Designing a nanobody against a YbaK domain-containing protein

The target is a YbaK/aminoacyl-tRNA synthetase-associated domain-containing protein from Hyphomicrobiales.

Target sequence: MPKTEADLMAFLAELGIAVSTIRHPPLYTVADSQALRGEIAGGHTKNLFLKDKKDNFFLVTVGEDAVVDLKQIHQLIGAASRVSFGKPEMLMELLGVTPGAVTVFGIVNDRENRVKLVLDKDLMDHSVINAHPLTNEATTSIAAADLIRFVEATGHDAAILKVSA

Starting nanobody, numbered sequentially rather than by an antibody scheme: EVQLVESGGGLVQPGGSLRLSCAASGSTSNIYYQAWYRQAPGKGRELVAGIDMEGDTDYADSVKGRFTISRDNAKNTLYLQMNSLRPEDTAVYYCAFYKYSPRSRGYFEYWGQGTLVTVSS

Structure prediction before any mutation:
């Protein structure tokens, strides 16, 4: 069973990680996203759920304004081939979210470590990171250091790589 | 900003064929996955067939060899050819387009209203 927002918050609380969460309508348009995210400090994230031709899966988390060159990223993240987007069924299976709610926090659902998490170096220069807490109707703010603690507690090693241009 | 309209559903006898169409309009750039789903009465929605950017297809086991997904990018239309239809194929069929927008928060999904397929003698 995929973890819920409540399960995520309990997981974070067990680790002693303090977060704040703001509720909002689902963000469907560029204008909606910019208006709401401009009111929250810190690095705002977007996420690419990717696969290569060998079915290796990657979750690449970058700043929402970052430019990612999808034709070249495979060399940067160590994929076996050029990447394509993972299909929605695999996203749900591995990360427990629908495409509208893709988030770095989804790694909590990857119990078998089938997904390699990559955090963009420019994103991680922010002291606070903003991401959906397994729902696209909220945004959770977490200290960058605590995000790393969270990732490690899920059994993953986050690669911090320069993947944005 | 993508609108999807399905057509081609109807009543057909077992063993018959139907071709579903899903016409897309609006901003169709950056579509990375296109799929047909179905929902029978009292059941959840399930994937029937999908096709990715590279043209690679996948199918539910229950329809392999009988159904074929295809697309015409010039017409922005997704198709499902359904052959050797069975009563258990009776469902509302939905098309879905999955978009990634590189200049924003990323993921969008768009759904049609559905078209009913009834397989009955």
């Amino acid at each position: 069973m995929p973890k819920t927002e409540a399960d995520l918050m309990a997981f974070l609380a067990e680790l002693g990680i303090a977060v704040s969460t703001i509720r909002h309508p689902p963000l469907y348009t560029v204008a909606d996203s910019q208006a709401l995210r401009g009111e929250i400090a810190g690095g705002h994230t977007k996420n690419l759920f990717l696969k290569d031709k060998k079915d290796n899966f990657f979750l690449v988390t970058v700043g929402e304004d970052a430019v990612v060159d999808l034709k070249q990223i495979h060399q940067l993240i160590g994929a076996a081939s050029r990447v394509s987007f993972g299909k929605p069924e695999m996203l749900m299976e591995l990360l427990g979210v629908t495409p509208g709610a893709v988030t770095v926090f989804g790694i909590v659902n990857d119990r078998e470590n089938r997904v390699k998490l990559v955090l963009d170096k420019d994103l991680m220069d922010h002291s606070v990171i903003n991401a959906h807490p397994l729902t696209n109707e909220a945004t959770t703010s977490i200290a960058a250091a605590d995000l790393i603690r969270f990732v490690e507690a899920t059994g993953h090693d986050a690669a911090i790589l320069k993947v944005s241009a | 900003e993508v609108q999807l309209v399905e057509s081609g559903g109807g009543l057909v006898q077992p063993g018959g064929s139907l071709r579903l169409s899903c016409a897309a309009s609006g901003s169709t750039s950056n579509i990375y996955y296109q799929a047909w789903y179905r929902q029978a009465p009292g059941k959840g929605r399930e994937l029937v067939a999908g096709i990715d950017m590279e043209g690679d297809t996948d199918y539910a086991d229950s329809v392999k060899g009988r159904f074929t997904i295809s697309r015409d990018n010039a017409k922005n239309t997704l198709y499902l050819q359904m052959n050797s239809l069975r009563p258990e194929d009776t469902a509302v069929y939905y098309c879905a387009f999955y978009k990634y927008s590189p200049r924003s928060r990323g993921y969008f999904e768009y759904w049609g209203q559905g078209t009913l397929v009834t397989v009955s003698s």

Every structure and outcome here is a computational prediction about the interface, and none is a measurement.

What happens when Y107->R replaces an aromatic residue in the nanobody's CDR3?

Result: Predicted affinity is lower, so the starting design remains the parent. Y107 lies against the target's L48, F85, P99 and V102 and hydrogen-bonds to the backbone of F49. Arginine instead meets target Y28, and the nanobody shifts, trading contacts elsewhere. A charged side chain seems a poor substitute for a ring on this nonpolar patch.

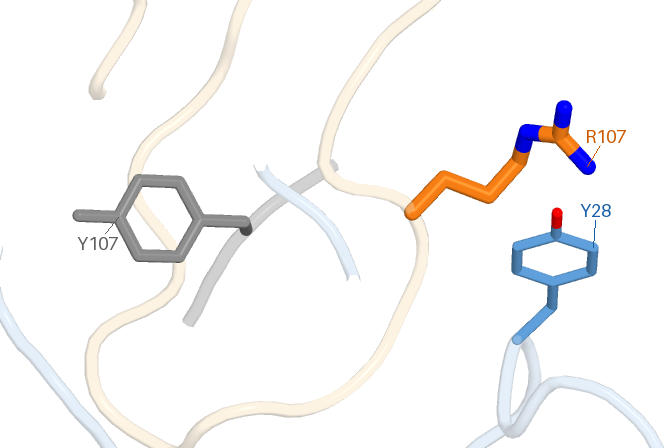
Y107->R near target Y28, with the old binder overlaid on the new pose, the old side chain gray, the new one orange and target residues blue. Here and below, any dashes link polar atoms that lie close in one sampled model; the description keeps to bonds found in a majority of the models.

Can an acid serve at another CDR3 tyrosine, with Y98->E?

Result: The mutation is predicted to be strongly deleterious. Y98 rests against the target's P88 and P99, whereas the glutamate candidate cannot be placed reliably on the target. Prolines offer a ring a good surface but give a carboxylate no partner, which may explain the loss.

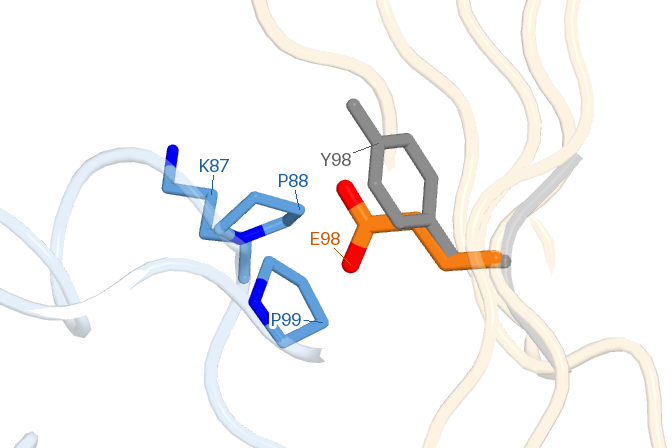
Y98->E overlaid on the parent's pose, with target K87, P88 and P99.

How does R105->P, also in CDR3, fare?

Result: Predicted affinity is higher, and this candidate becomes the parent. R105 hydrogen-bonds to the target's H132 and L27 backbone, but it also sits near the like charge of target R37. Proline gives up those bonds and nestles against the target loop of L27, Y28 and T29. Nearby, binder R103 reaches target V30, and binder S104 gains a hydrogen bond to target E64. Removing repulsion and stiffening CDR3 could both contribute.

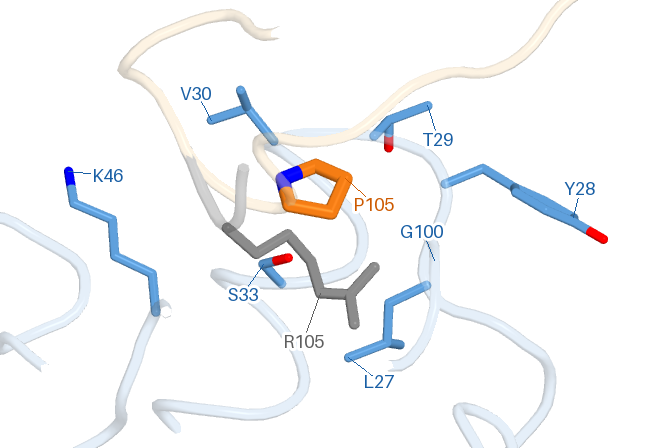
R105->P with target L27, Y28, T29, V30, S33, K46 and G100.

What does a larger ring do in CDR1, with Y32->W?

Result: This is expected to reduce affinity sharply. Tryptophan keeps the tyrosine's contact with target F85 and adds P88. However, binder P105 loses the target's Y28 and T29, and binder R103 loses V30. The extra bulk may unsettle CDR3, so a contact gained locally can cost others farther away.

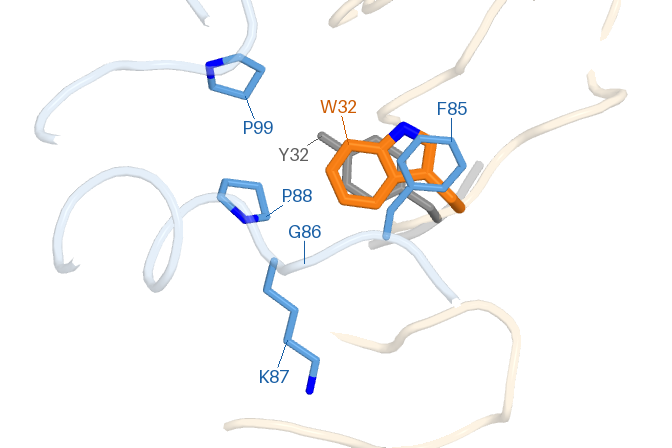
Y32->W with target F85, G86, K87, P88 and P99.

Now take Y33->L in CDR1 together with P105->S. What follows?

Result: Predicted affinity is much lower. Leucine still meets the target's K87 and P88, as the tyrosine does. Serine, though, leaves target L27, Y28 and T29 and only grazes V30, while binder R103 and S104 lose their contacts with target V30 and E64. The visible damage centers on CDR3, but neither mutation is tested alone.

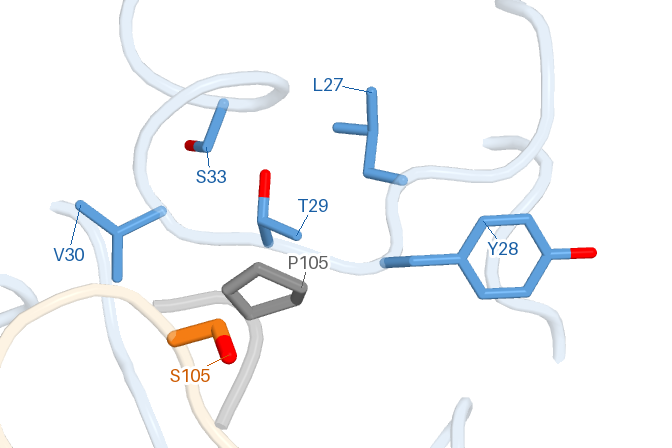
P105->S with target L27, Y28, T29, V30 and S33.

What about two CDR3 mutations, S104->T and Y107->L?

Result: The pair is predicted to be highly deleterious. Threonine trades the hydrogen bond to target E64 for contact with V30. Leucine still touches the target's F85, P99 and V102, and its backbone bonds to P99 and G100, but it cannot make the parent tyrosine's hydrogen bonds to the N47 and F49 backbone. Binder P105 also slips off target Y28 and T29. Nonpolar contact may not be enough here, though the two effects cannot be separated.

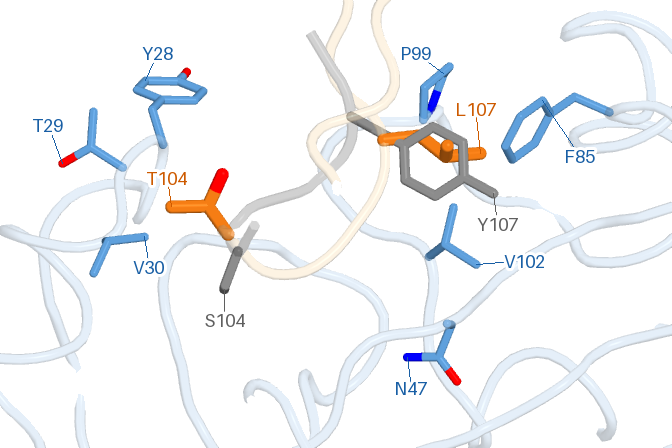
S104->T and Y107->L with target Y28, T29, V30, N47, F85, P99 and V102.

Suppose Y33->W in CDR1 comes with M53->E in CDR2. Which way does the prediction move?

Result: The combination is expected to enhance affinity, and both mutations pass into the new parent. Tryptophan meets the same target residues as tyrosine, K87 and P88, plausibly covering more of them. Glutamate lies against target S84, where methionine has no lasting contact. Either change could account for the gain.

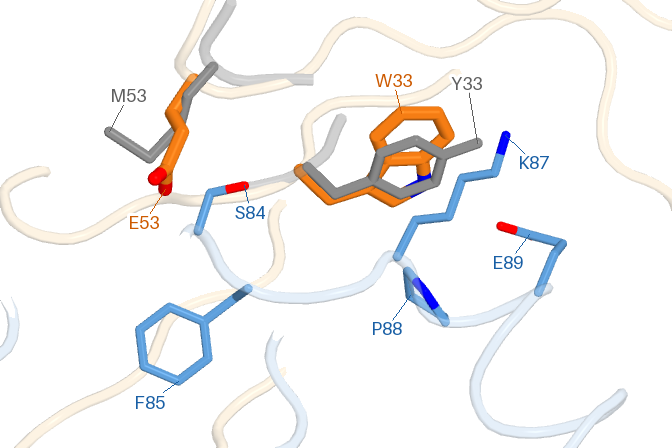
Y33->W and M53->E with target S84, F85, K87, P88 and E89.

What if the nanobody next takes E53->S and S104->N?

Result: Predicted affinity is higher, making this candidate the parent. Serine at 53 only brushes target S84, so the glutamate's closer contact appears dispensable. Asparagine keeps a hydrogen bond to target E64 and adds one to the backbone of T45. Its longer reach and amide group offer a plausible explanation, although the change at 53 may share the credit.

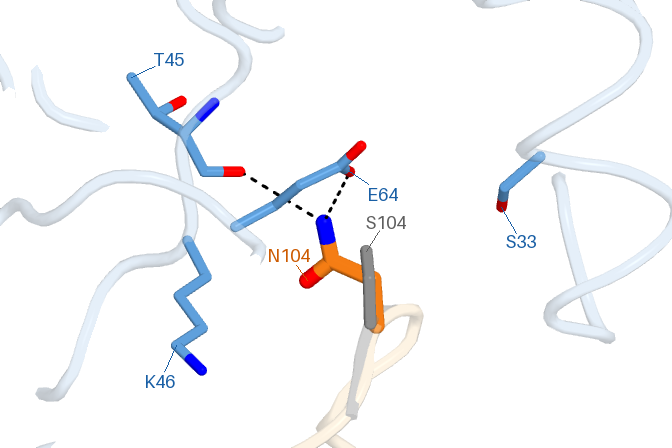
S104->N with target S33, T45, K46 and E64.

How do two leucines in CDR3, P105->L and Y107->L, compare with the parent?

Result: Together they are predicted to be deleterious. L105 abandons the target's L27 to T29 loop for L48 and V68. L107 retains only target F85 and lacks the tyrosine's hydrogen bonds. The nanobody shifts, with its Y100 moving from target L48 to L70. The leucines find nonpolar partners, but apparently in a less favorable arrangement.

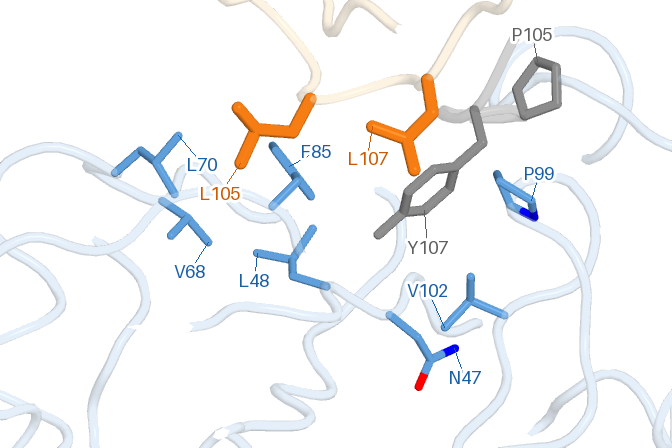
P105->L and Y107->L with target N47, L48, V68, L70, F85, P99 and V102.

Can small polar residues work in CDR3, with Y107->S and E109->T?

Result: Predicted affinity is far lower. Serine touches target P99 and makes a backbone hydrogen bond to it, but no longer reaches F85, V102 or the strand holding N47 and F49. Threonine loses only the glutamate's faint contact with P99. Position 107 gives up much more and is the likelier cause, though it is not isolated here.

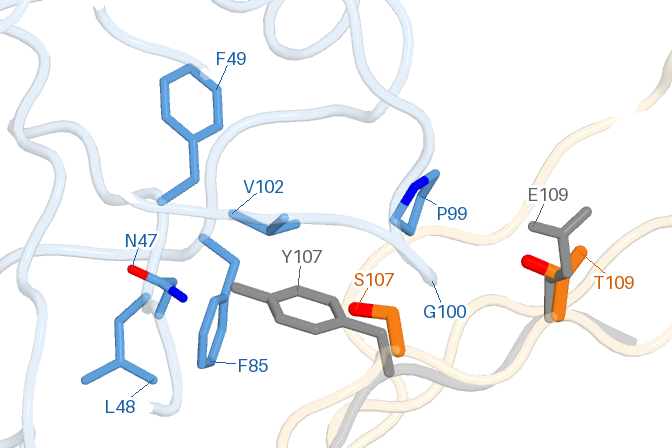
Y107->S and E109->T with target N47, L48, F49, F85, P99, G100 and V102.

What comes of moving a negative charge within CDR2, through S53->D and D58->A?

Result: These mutations are expected to reduce affinity greatly. Aspartate at 53 skims target S84 just as serine does. Alanine removes the salt bridge from binder D58 to target K87, and the bridge from binder D52 to target K51 also disappears. The charge count is unchanged, which suggests that placing acids opposite the lysines is what matters.

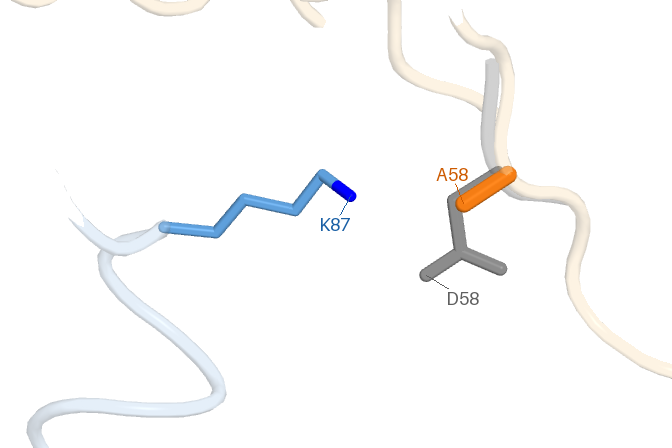
D58->A with target K87.

And what does Y107->D do on its own in the nanobody?

Result: A large drop in affinity is predicted. Aspartate touches only target P99, losing F85, V102 and the hydrogen bonds to the N47 and F49 backbone. A new contact between binder P105 and target K46 does not compensate. As with the other replacements at 107, the missing feature seems to be a ring that covers the patch while its hydroxyl reaches the strand.

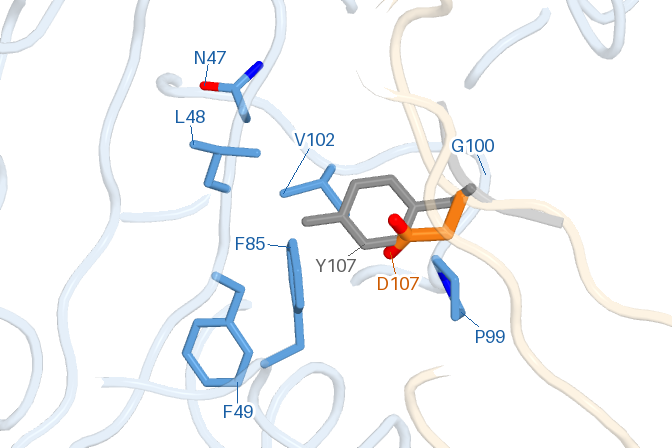
Y107->D with target N47, L48, F49, F85, P99, G100 and V102.

How does the nanobody respond to Y32->Q in CDR1 with P105->T in CDR3?

Result: The candidate's predicted affinity is much lower. In the parent, Y32 leans on target F85 and P105 on target L27, Y28 and T29. With both replaced, the binding arrangement is too uncertain for new contacts to be read, and neither mutation can be singled out.

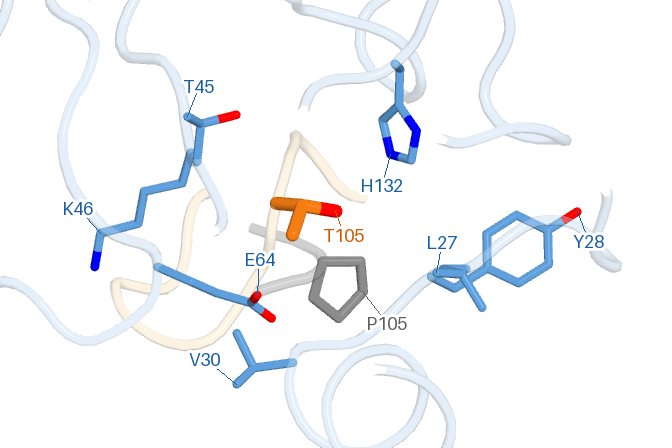
P105->T with target L27, Y28, V30, T45, K46, E64 and H132.

What is the effect of Y100->D in CDR3?

Result: It is predicted to be strongly deleterious. Y100 spans the target's L48 and F85, while aspartate keeps only F85. New contacts appear elsewhere, including binder Y32 with target G86 and binder P102 with target L70, but they do not make up the difference. A short, charged side chain probably covers this hydrophobic surface poorly.

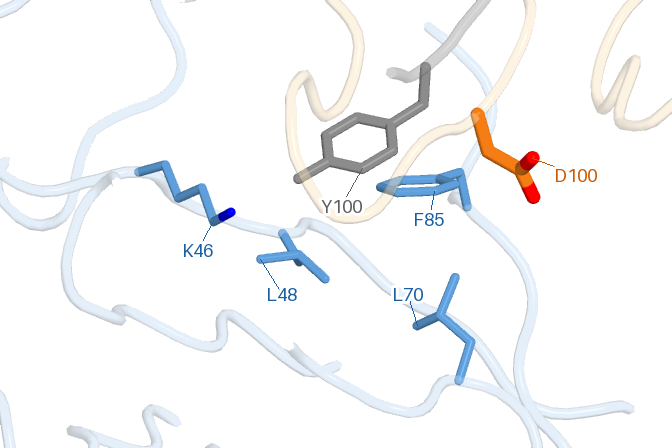
Y100->D with target K46, L48, L70 and F85.

What happens with more flexible residues in the nanobody, W33->M and P105->G?

Result: The pair is expected to reduce affinity substantially. Methionine keeps the tryptophan's partners, target K87 and P88. Glycine lets go of target L27, Y28 and T29 and makes only glancing contact with V30 and K46. Binder N104 gains a backbone hydrogen bond to target V30, but binder Y37 loses its close packing with target E89, and the salt bridge from binder D52 to target K51 breaks. Both mutations may contribute to these scattered losses.

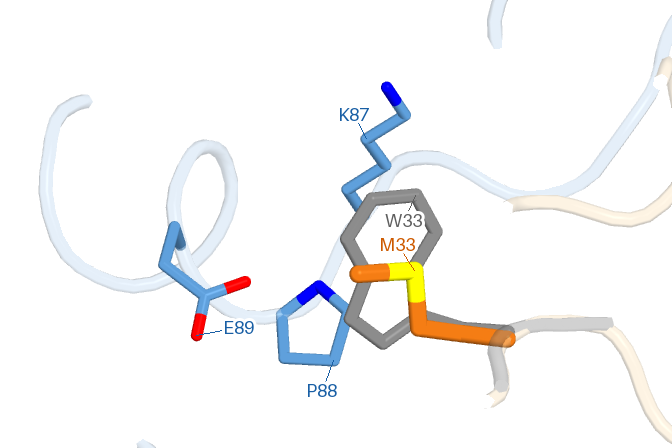
W33->M with target K87, P88 and E89.

The best design overall carries Y33->W, M53->S, S104->N and R105->P. Its interface is modelled with confidence, and its predicted affinity is far higher than that of the starting nanobody.

Final sequence: EVQLVESGGGLVQPGGSLRLSCAASGSTSNIYWQAWYRQAPGKGRELVAGIDSEGDTDYADSVKGRFTISRDNAKNTLYLQMNSLRPEDTAVYYCAFYKYSPRNPGYFEYWGQGTLVTVSS

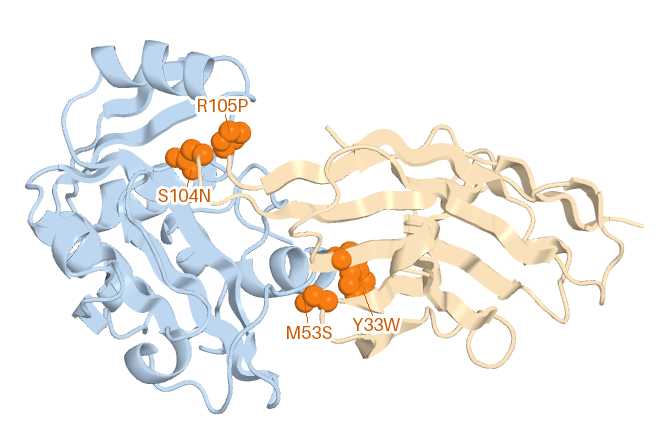
The final complex, with the target pale blue, the binder pale orange and side chains that differ from the start as orange spheres.

So what does this target want from a binder? The predictions favor aromatic rings over the surface formed by its L48, F85, P88, P99 and V102. Binder Y98, Y100 and Y107 supply them, with Y107 also hydrogen-bonding to the target's backbone. In CDR1 they favor tyrosine at 32, against target F85, and tryptophan at 33, against target K87 and P88, although that tryptophan is never tested alone.

Around this core, the favored design has proline at 105 against the target's L27 to T29 loop and asparagine at 104 linking target T45 and E64. Binder D52, E54 and D58 pair with target K51, K53 and K87, respectively, while framework Y37 and L47 meet target E89.

The predictions argue against charged residues in place of the CDR3 tyrosines, tryptophan at 32 and arginine at 105. They also disfavor every tested combination that removes P105 or D58.